# Fitting a nanobody to La-related protein 1

A phenylalanine on a helix of La-related protein 1 (isoform 2) stands out at this site, surrounded by other aromatic rings and charged side chains. Our starting nanobody meets it with both its framework and its binding loops, the CDRs. All structures and binding effects here are computed, not measured.

Target: MGSSHHHHHHSQELLKDYIKRQIEYYFSVDNLERDFFLRRKMDADGFLPITLIASFHRVQALTTDISLIFAALKDSKVVEIVDEKVRRREEPEKWPLPP

Starting nanobody: EVQLVESGGGLVQPGGSLRLSCAASGRTISNYDLGWFRQAPGQEREFVALITGSDGSPDYSDSAKGRFTISRDNAKNTVYLQMNSLKPEDTGVYFCAAQRESEPEQAYWGQGTQVTVSS

The two are predicted to dock like this:
């Protein structure tokens, strides 16, 4: 139970952490200030579909499993998931480009 | 690395037309999302139009819809913006941008071309 279960749980948690960090980067101020194509794809409330984010090359390199992306983002303090869409928690309506 | 060069800007009277070109070099951009943005002095950069790399679907700002047309010529590695019924509000520096599908954290930008709509 101890080391074997702990080692397996640790490896799976590391993958989730990589997924979470990658997606949190897209919604970081550093990225959003310069990523106008991403911001154009946002709805007026700052949401992007999780299926769009899952299609990104860097996310595909980590996983093709949408359910794992949901699990990885569940405890994020940077982004939130509502109705299978993802947005930045802080000032989410700041980032979409005007219509 | 991609290098983008805009051309076709100039001075035009209200109601006139211009066609902007953006030639890409360094890499083929056929699978890139391509866009036009503009900026007037003292203002934030404004989205004008984009055309997707995946299926060539265009998307326009409300101010551009019905007056501007974005198109791409993959054989010439070039994106165009046909601007009709120009207004003084369209005045600004027009920038071409390219971003690979699935890599939204990176984009390439041109130097810009000036468009001035004035009597």
């Amino acid at each position: 139970m101890g080391s074997s279960h702990h080692h397996h749980h640790h490896s799976q948690e590391l993958l989730k952490d990589y997924i979470k960090r990658q997606i949190e980067y897209y919604f970081s101020v550093d990225n959003l200030e310069r990523d106008f194509f991403l911001r154009r794809k946002m709805d007026a409330d700052g949401f992007l579909p999780i299926t769009l984010i899952a299609s990104f090359h860097r996310v595909q390199a980590l996983t093709t499993d949408i359910s794992l992306i949901f699990a990885a983002l569940k405890d994020s303090k940077v982004v939130e998931i509502v109705d299978e869409k993802v947005r930045r928690r802080e000032e989410p309506e700041k980032w979409p480009l005007p219509p | 690395e991609v290098q983008l060069v805009e051309s076709g800007g100039g001075l035009v009277q209200p109601g006139g037309s211009l066609r902007l070109s953006c030639a890409a070099s360094g890499r083929t951009i056929s699978n890139y999302d391509l866009g036009w943005f503009r900026q007037a002095p003292g203002q934030e950069r404004e989205f004008v139009a984009l055309i997707t790399g995946s299926d060539g679907s265009p998307d326009y700002s409300d101010s551009a819809k019905g007056r501007f047309t974005i198109s791409r010529d993959n054989a010439k590695n070039t994106v165009y913006l046909q601007m009709n019924s120009l207004k003084p509000e369209d005045t600004g520096v027009y920038f071409c941008a390219a971003q690979r599908e699935s890599e939204p954290e990176q984009a390439y930008w041109g130097q810009g071309t000036q468009v001035t709509v004035s009597s």

Numbering runs sequentially along each chain, not by an antibody scheme. Every mutation is made in the nanobody and compared with the parent sequence, the best design so far.

## 1. Positions 35 and 97

Gly35 in CDR1 grazes that phenylalanine, target Phe37, and Ala97 in CDR3 packs against it. Is the variant with p.Gly35Phe and p.Ala97Val predicted to bind more weakly or more strongly than the parent sequence?

Much more weakly, the model suggests. No reliable binding arrangement emerges. The larger side chains may fill the space the target's ring needs, though neither can be blamed alone.

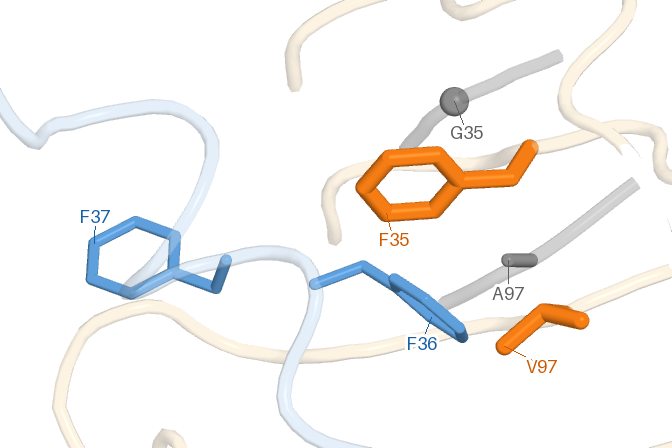
Mutations p.Gly35Phe and p.Ala97Val near target Phe36 and Phe37, with old side chains gray, new ones orange and target residues blue. In every panel, a dashed line is a polar contact in that particular model; the description keeps to bonds found in a majority of the models.

## 2. Position 104

Pro104 in CDR3 rests against target Tyr26, Leu38 and Phe56. How is predicted binding affected by p.Pro104Ser?

Negatively, and the nanobody's placement becomes uncertain. A small polar serine probably replaces neither proline's nonpolar surface nor its stiffness.

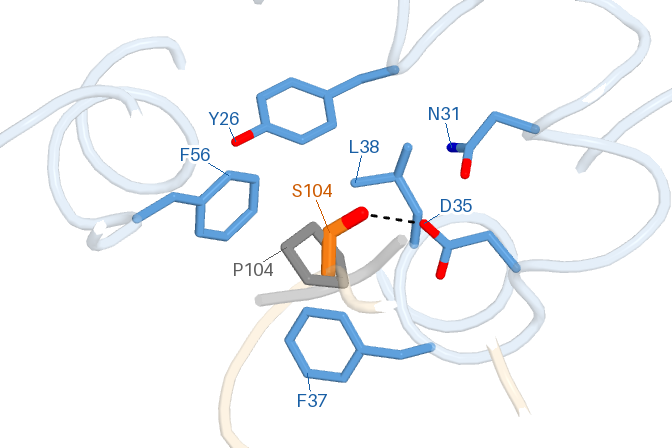
Mutation p.Pro104Ser beside target Tyr26, Leu38 and Phe56.

## 3. Positions 102 and 104

Ser102 in CDR3 touches target His57, and their backbones hydrogen-bond; Pro104 occupies its nonpolar patch. True or false: p.Ser102Val with p.Pro104Glu changes modelled binding very little.

False; predicted binding deteriorates. The nanobody shifts, Val102 meets target Tyr26, and Glu104 finds no lasting partner. Glu103 replaces Glu105 against target Arg58, without the salt bridge. Charge plausibly suits the patch poorly, but either mutation could be responsible.

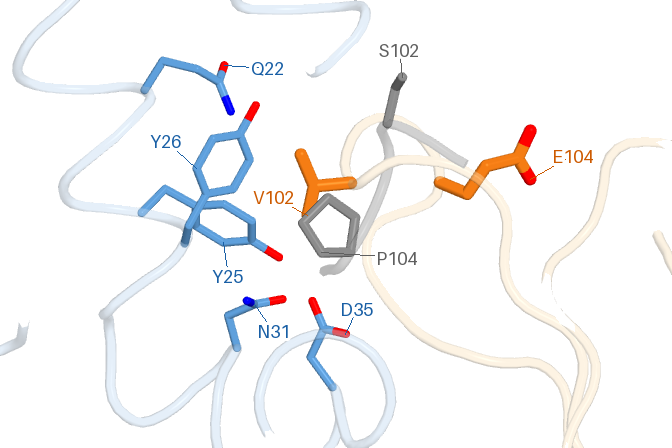
Mutations p.Ser102Val and p.Pro104Glu near target Tyr25 and Tyr26, with the old binder laid onto the new pose.

## 4. Position 103

Glu103 in CDR3 only brushes target His57. What affinity change is expected from p.Glu103Val?

None to speak of. Valine packs against the histidine, apparently to little benefit, and the parent sequence stays.

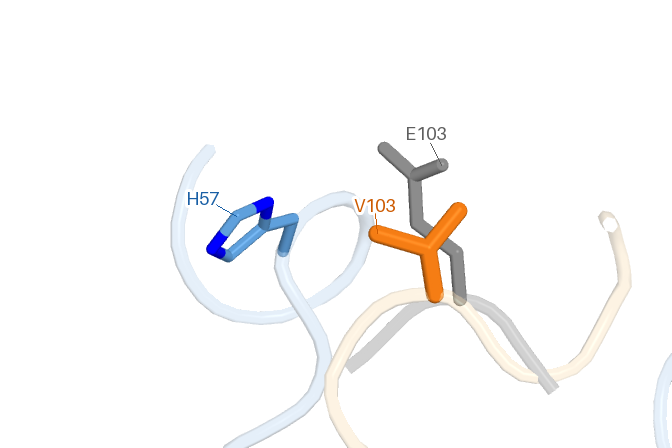
Mutation p.Glu103Val beside target His57.

## 5. Position 35

Gly35 lies at the edge of target Phe37. Which way does predicted affinity move with p.Gly35Ile?

Downward, as modelled. Isoleucine makes no consistent target contact, although Glu105 now reaches target Tyr26. Together with trial 1, this suggests there is little room here.

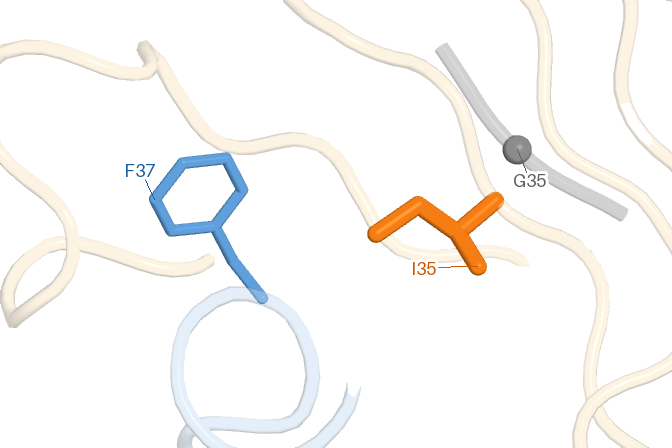
Mutation p.Gly35Ile near target Phe37.

## 6. Positions 28 and 102

Thr28 in CDR1 has no regular target contact, while Ser102 lies against target His57. In which direction do p.Thr28Pro and p.Ser102Gly push computed binding?

Upward, by prediction, and both enter the parent sequence. Pro28 stays off the target, Gly102 keeps only the backbone hydrogen bond, and Glu105 stops packing against target Arg58. Loop shape may explain the gain, but this trial cannot apportion credit.

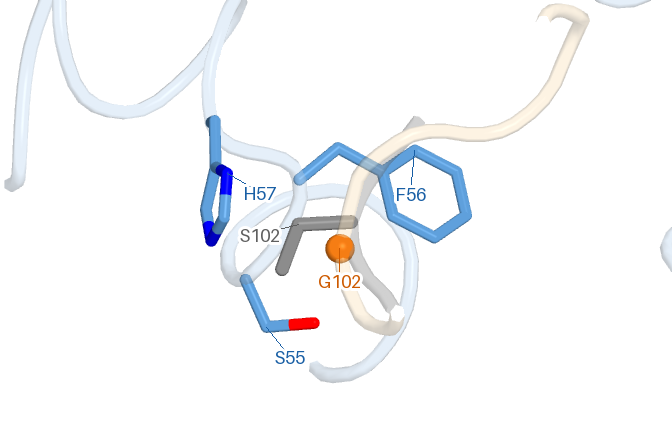
Mutation p.Ser102Gly beside target Ser55, Phe56 and His57.

## 7. Position 105

Glu105 in CDR3 now touches target Tyr25, forms a salt bridge with Arg58 and hydrogen-bonds through its backbone to Asp35. Is p.Glu105Val expected to weaken or strengthen binding?

Probably neither; the predictions are roughly equal. Valine retains only the Tyr25 contact, so the salt bridge seems dispensable. The parent sequence keeps glutamate.

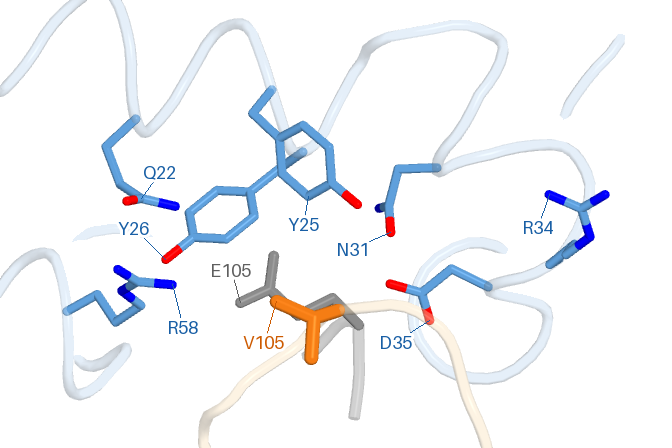
Mutation p.Glu105Val among target Tyr25, Asp35 and Arg58.

## 8. Position 106

Gln106 in CDR3 has no stable partner on the target. How is predicted binding affected by p.Gln106Ala?

It isn't, really, in the model. Alanine also stays clear, presumably leaving little to gain or lose, though Glu105 packs against target Arg58 again. Glutamine stays.

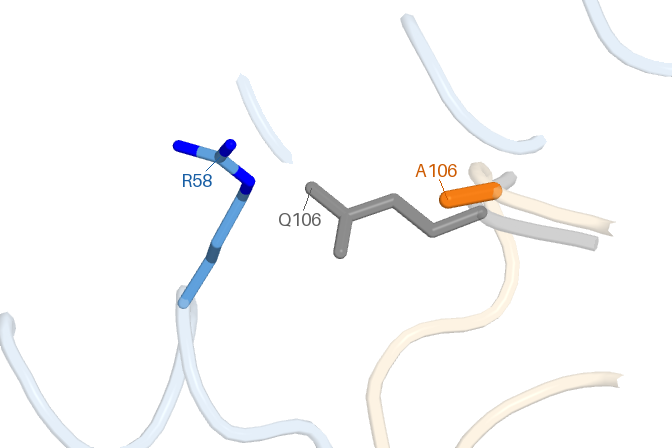
Mutation p.Gln106Ala, shown with target Arg58.

## 9. Position 103

In the parent sequence, Glu103 packs against target His57 and hydrogen-bonds to it. True or false: p.Glu103Arg changes predicted binding very little.

False; computed binding worsens. Arginine keeps the packing but loses the hydrogen bond. Glu105 gains packing against target Arg58, while Asp33's salt bridge to target Lys41 and Tyr60's backbone bond to target Arg40 disappear. Since valine was tolerated earlier, length or positive charge near Arg58 may be the problem.

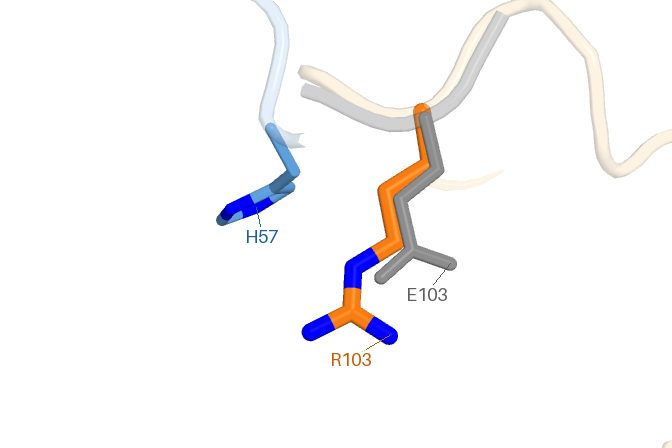
Mutation p.Glu103Arg beside target His57.

## 10. Position 102

Gly102 holds target His57 backbone to backbone. What affinity change is expected from p.Gly102Ser?

A predicted decrease. Yet serine adds packing and another hydrogen bond to His57, and Glu101 gains contacts with target Lys41 and Leu52. Contacts don't explain this; glycine may allow a more comfortable turn. Because Pro28 remains, this reversal isolates a benefit from Gly102.

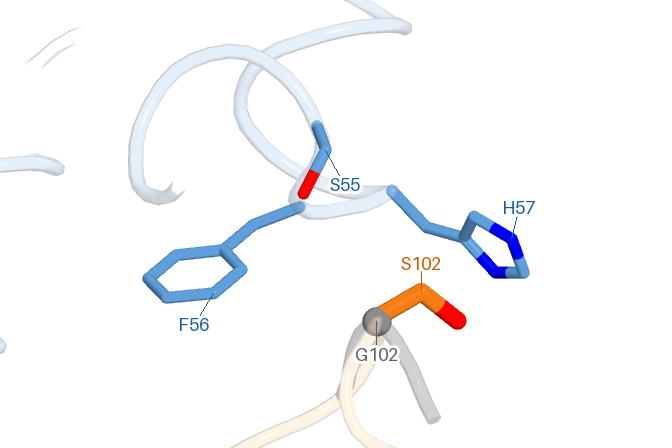
Mutation p.Gly102Ser beside target Ser55, Phe56 and His57.

## 11. Positions 57 and 105

The nanobody's Ser57, in CDR2, makes no sustained contact, while Glu105 engages target Tyr25, Asp35 and Arg58. Which way does modelled affinity move with p.Ser57Lys and p.Glu105Val?

Nowhere; the prediction stays put. Lys57 finds no partner, and Val105 merely skims its surroundings. Glutamate again looks replaceable, but neither mutation is kept.

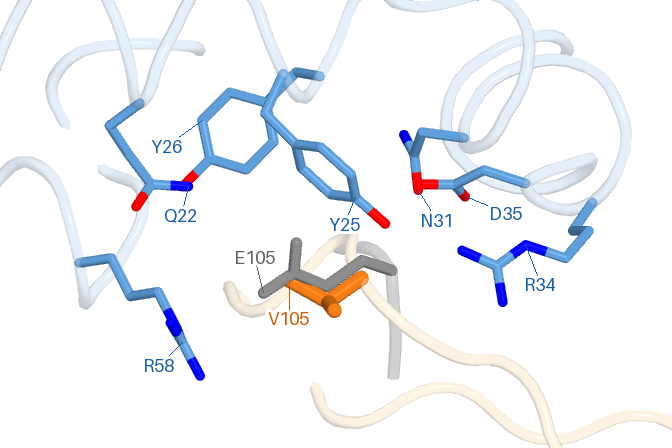
Mutation p.Glu105Val among target Tyr25, Asp35 and Arg58.

## 12. Position 107

Ala107 in CDR3 has no persistent contact with the target. In which direction does p.Ala107Pro push predicted binding?

Upward, the model says, and it joins the parent sequence. Proline packs against target Arg34, Asp35 and Phe37, and Gln106 now reaches Arg34. The ring probably adds nonpolar surface while steadying the loop.

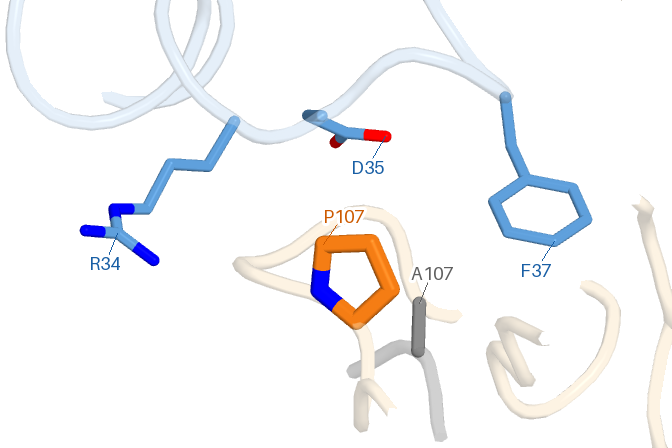
Mutation p.Ala107Pro beside target Arg34, Asp35 and Phe37.

## 13. Position 106

Gln106 now leans on target Arg34. Is the p.Gln106Ala variant predicted to bind more weakly or more strongly than the parent sequence?

More strongly, the prediction suggests, and it is carried forward. Alanine keeps the Arg34 contact, while Pro107 lets go of target Asp35. Unlike in trial 8, this position touches the target, where a short side chain may settle more easily than a long, flexible one.

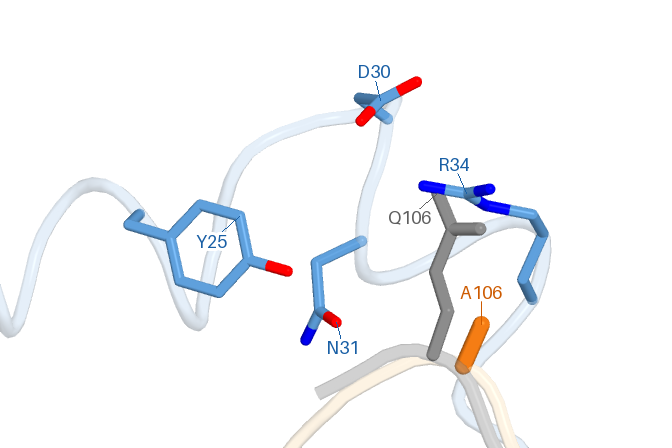
Mutation p.Gln106Ala near target Asn31 and Arg34.

## 14. Position 105

Glu105 now contributes just its backbone hydrogen bond to target Asp35. How is modelled binding affected by p.Glu105Phe?

Negatively, as computed. The bond survives, but the ring gains no packing. Its bulk may fit poorly here, though the contacts give no clear explanation.

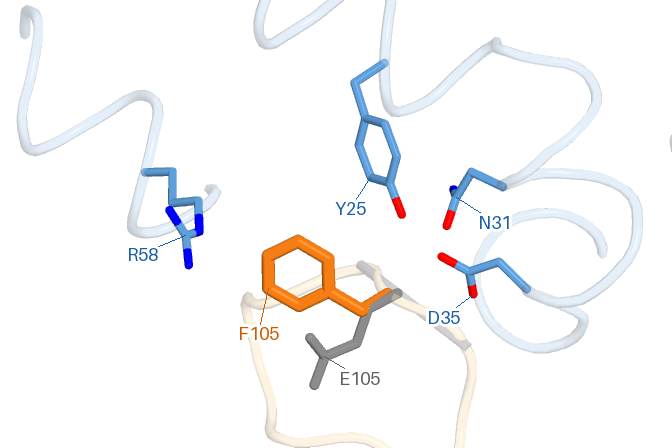
Mutation p.Glu105Phe near target Tyr25, Asp35 and Arg58.

## 15. Position 105

Glu105 still meets target Asp35 through its backbone. True or false: p.Glu105Tyr changes predicted binding very little.

False; modelled binding declines. Tyrosine keeps that bond, and its hydroxyl adds no contact. Valine was tolerated in an earlier parent sequence, so ring size seems a likelier cause than lost charge.

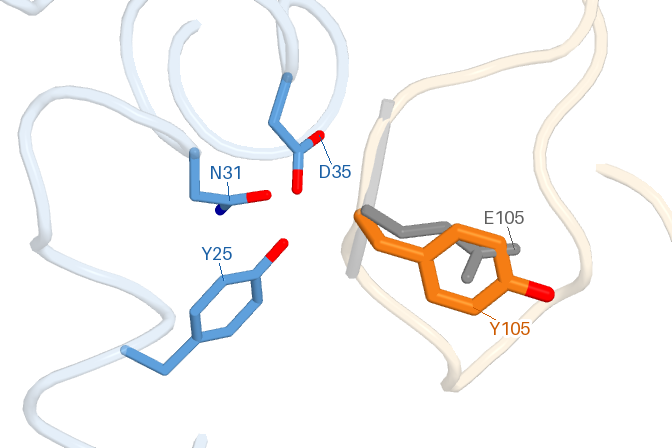
Mutation p.Glu105Tyr near target Tyr25, Asn31 and Asp35.

## 16. Position 33

Asp33 in CDR1 packs against target Phe37. What affinity change is expected from p.Asp33Glu?

Essentially none. Glutamate keeps that packing and forms a salt bridge with target Lys41, while Leu50 reaches target Arg40. The cost of stripping water from the charges may offset the gain. Aspartate stays.

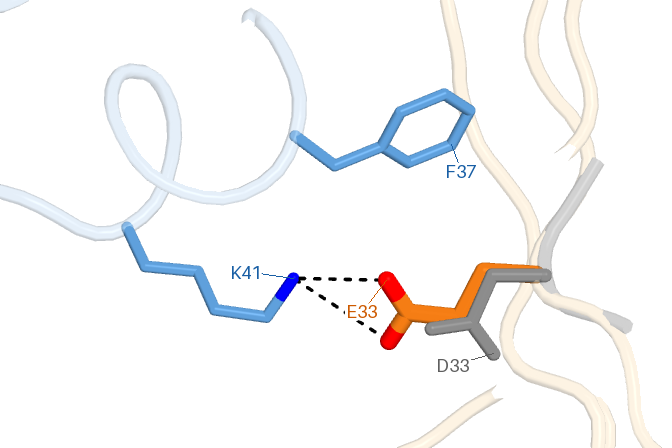
Mutation p.Asp33Glu beside target Phe37 and Lys41.

## What this target wants

The best design carries p.Thr28Pro, p.Ser102Gly, p.Gln106Ala and p.Ala107Pro. It is predicted to bind far better than the start, with a confidently modelled interface.

Final nanobody: EVQLVESGGGLVQPGGSLRLSCAASGRPISNYDLGWFRQAPGQEREFVALITGSDGSPDYSDSAKGRFTISRDNAKNTVYLQMNSLKPEDTGVYFCAAQREGEPEAPYWGQGTQVTVSS

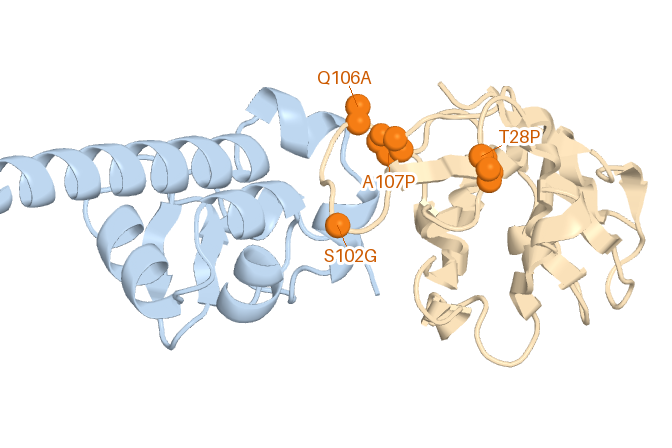
The final complex, target pale blue and binder pale orange, with side chains that differ from the start as orange spheres.

The predictions favor a snug enclosure for target Phe37, built from nanobody Asp33, Phe37, Leu50, Ala97, Gln99 and Pro107, with a small Gly35 nearby. In the framework, Arg45, Trp109 and the nanobody's Phe37 cover target Phe36, while Phe47, Tyr60 and CDR2's Asp59 hold target Arg40. Of these, only positions 33, 35, 97 and 107 were varied.

In CDR3, they favor compact residues: glycine at 102 for the backbone bond to target His57, proline at 104 against target Tyr26, Leu38 and Phe56, and alanine at 106 against target Arg34, paired with proline at 107. Glutamate serves at 103 and 105, where earlier designs also tolerated valine.

They disfavor bulk at 35, arginine at 103, polar replacements at 104 and aromatic rings at 105. Extra salt bridges bring no reliable predicted gain; the shape of CDR3 appears to matter more.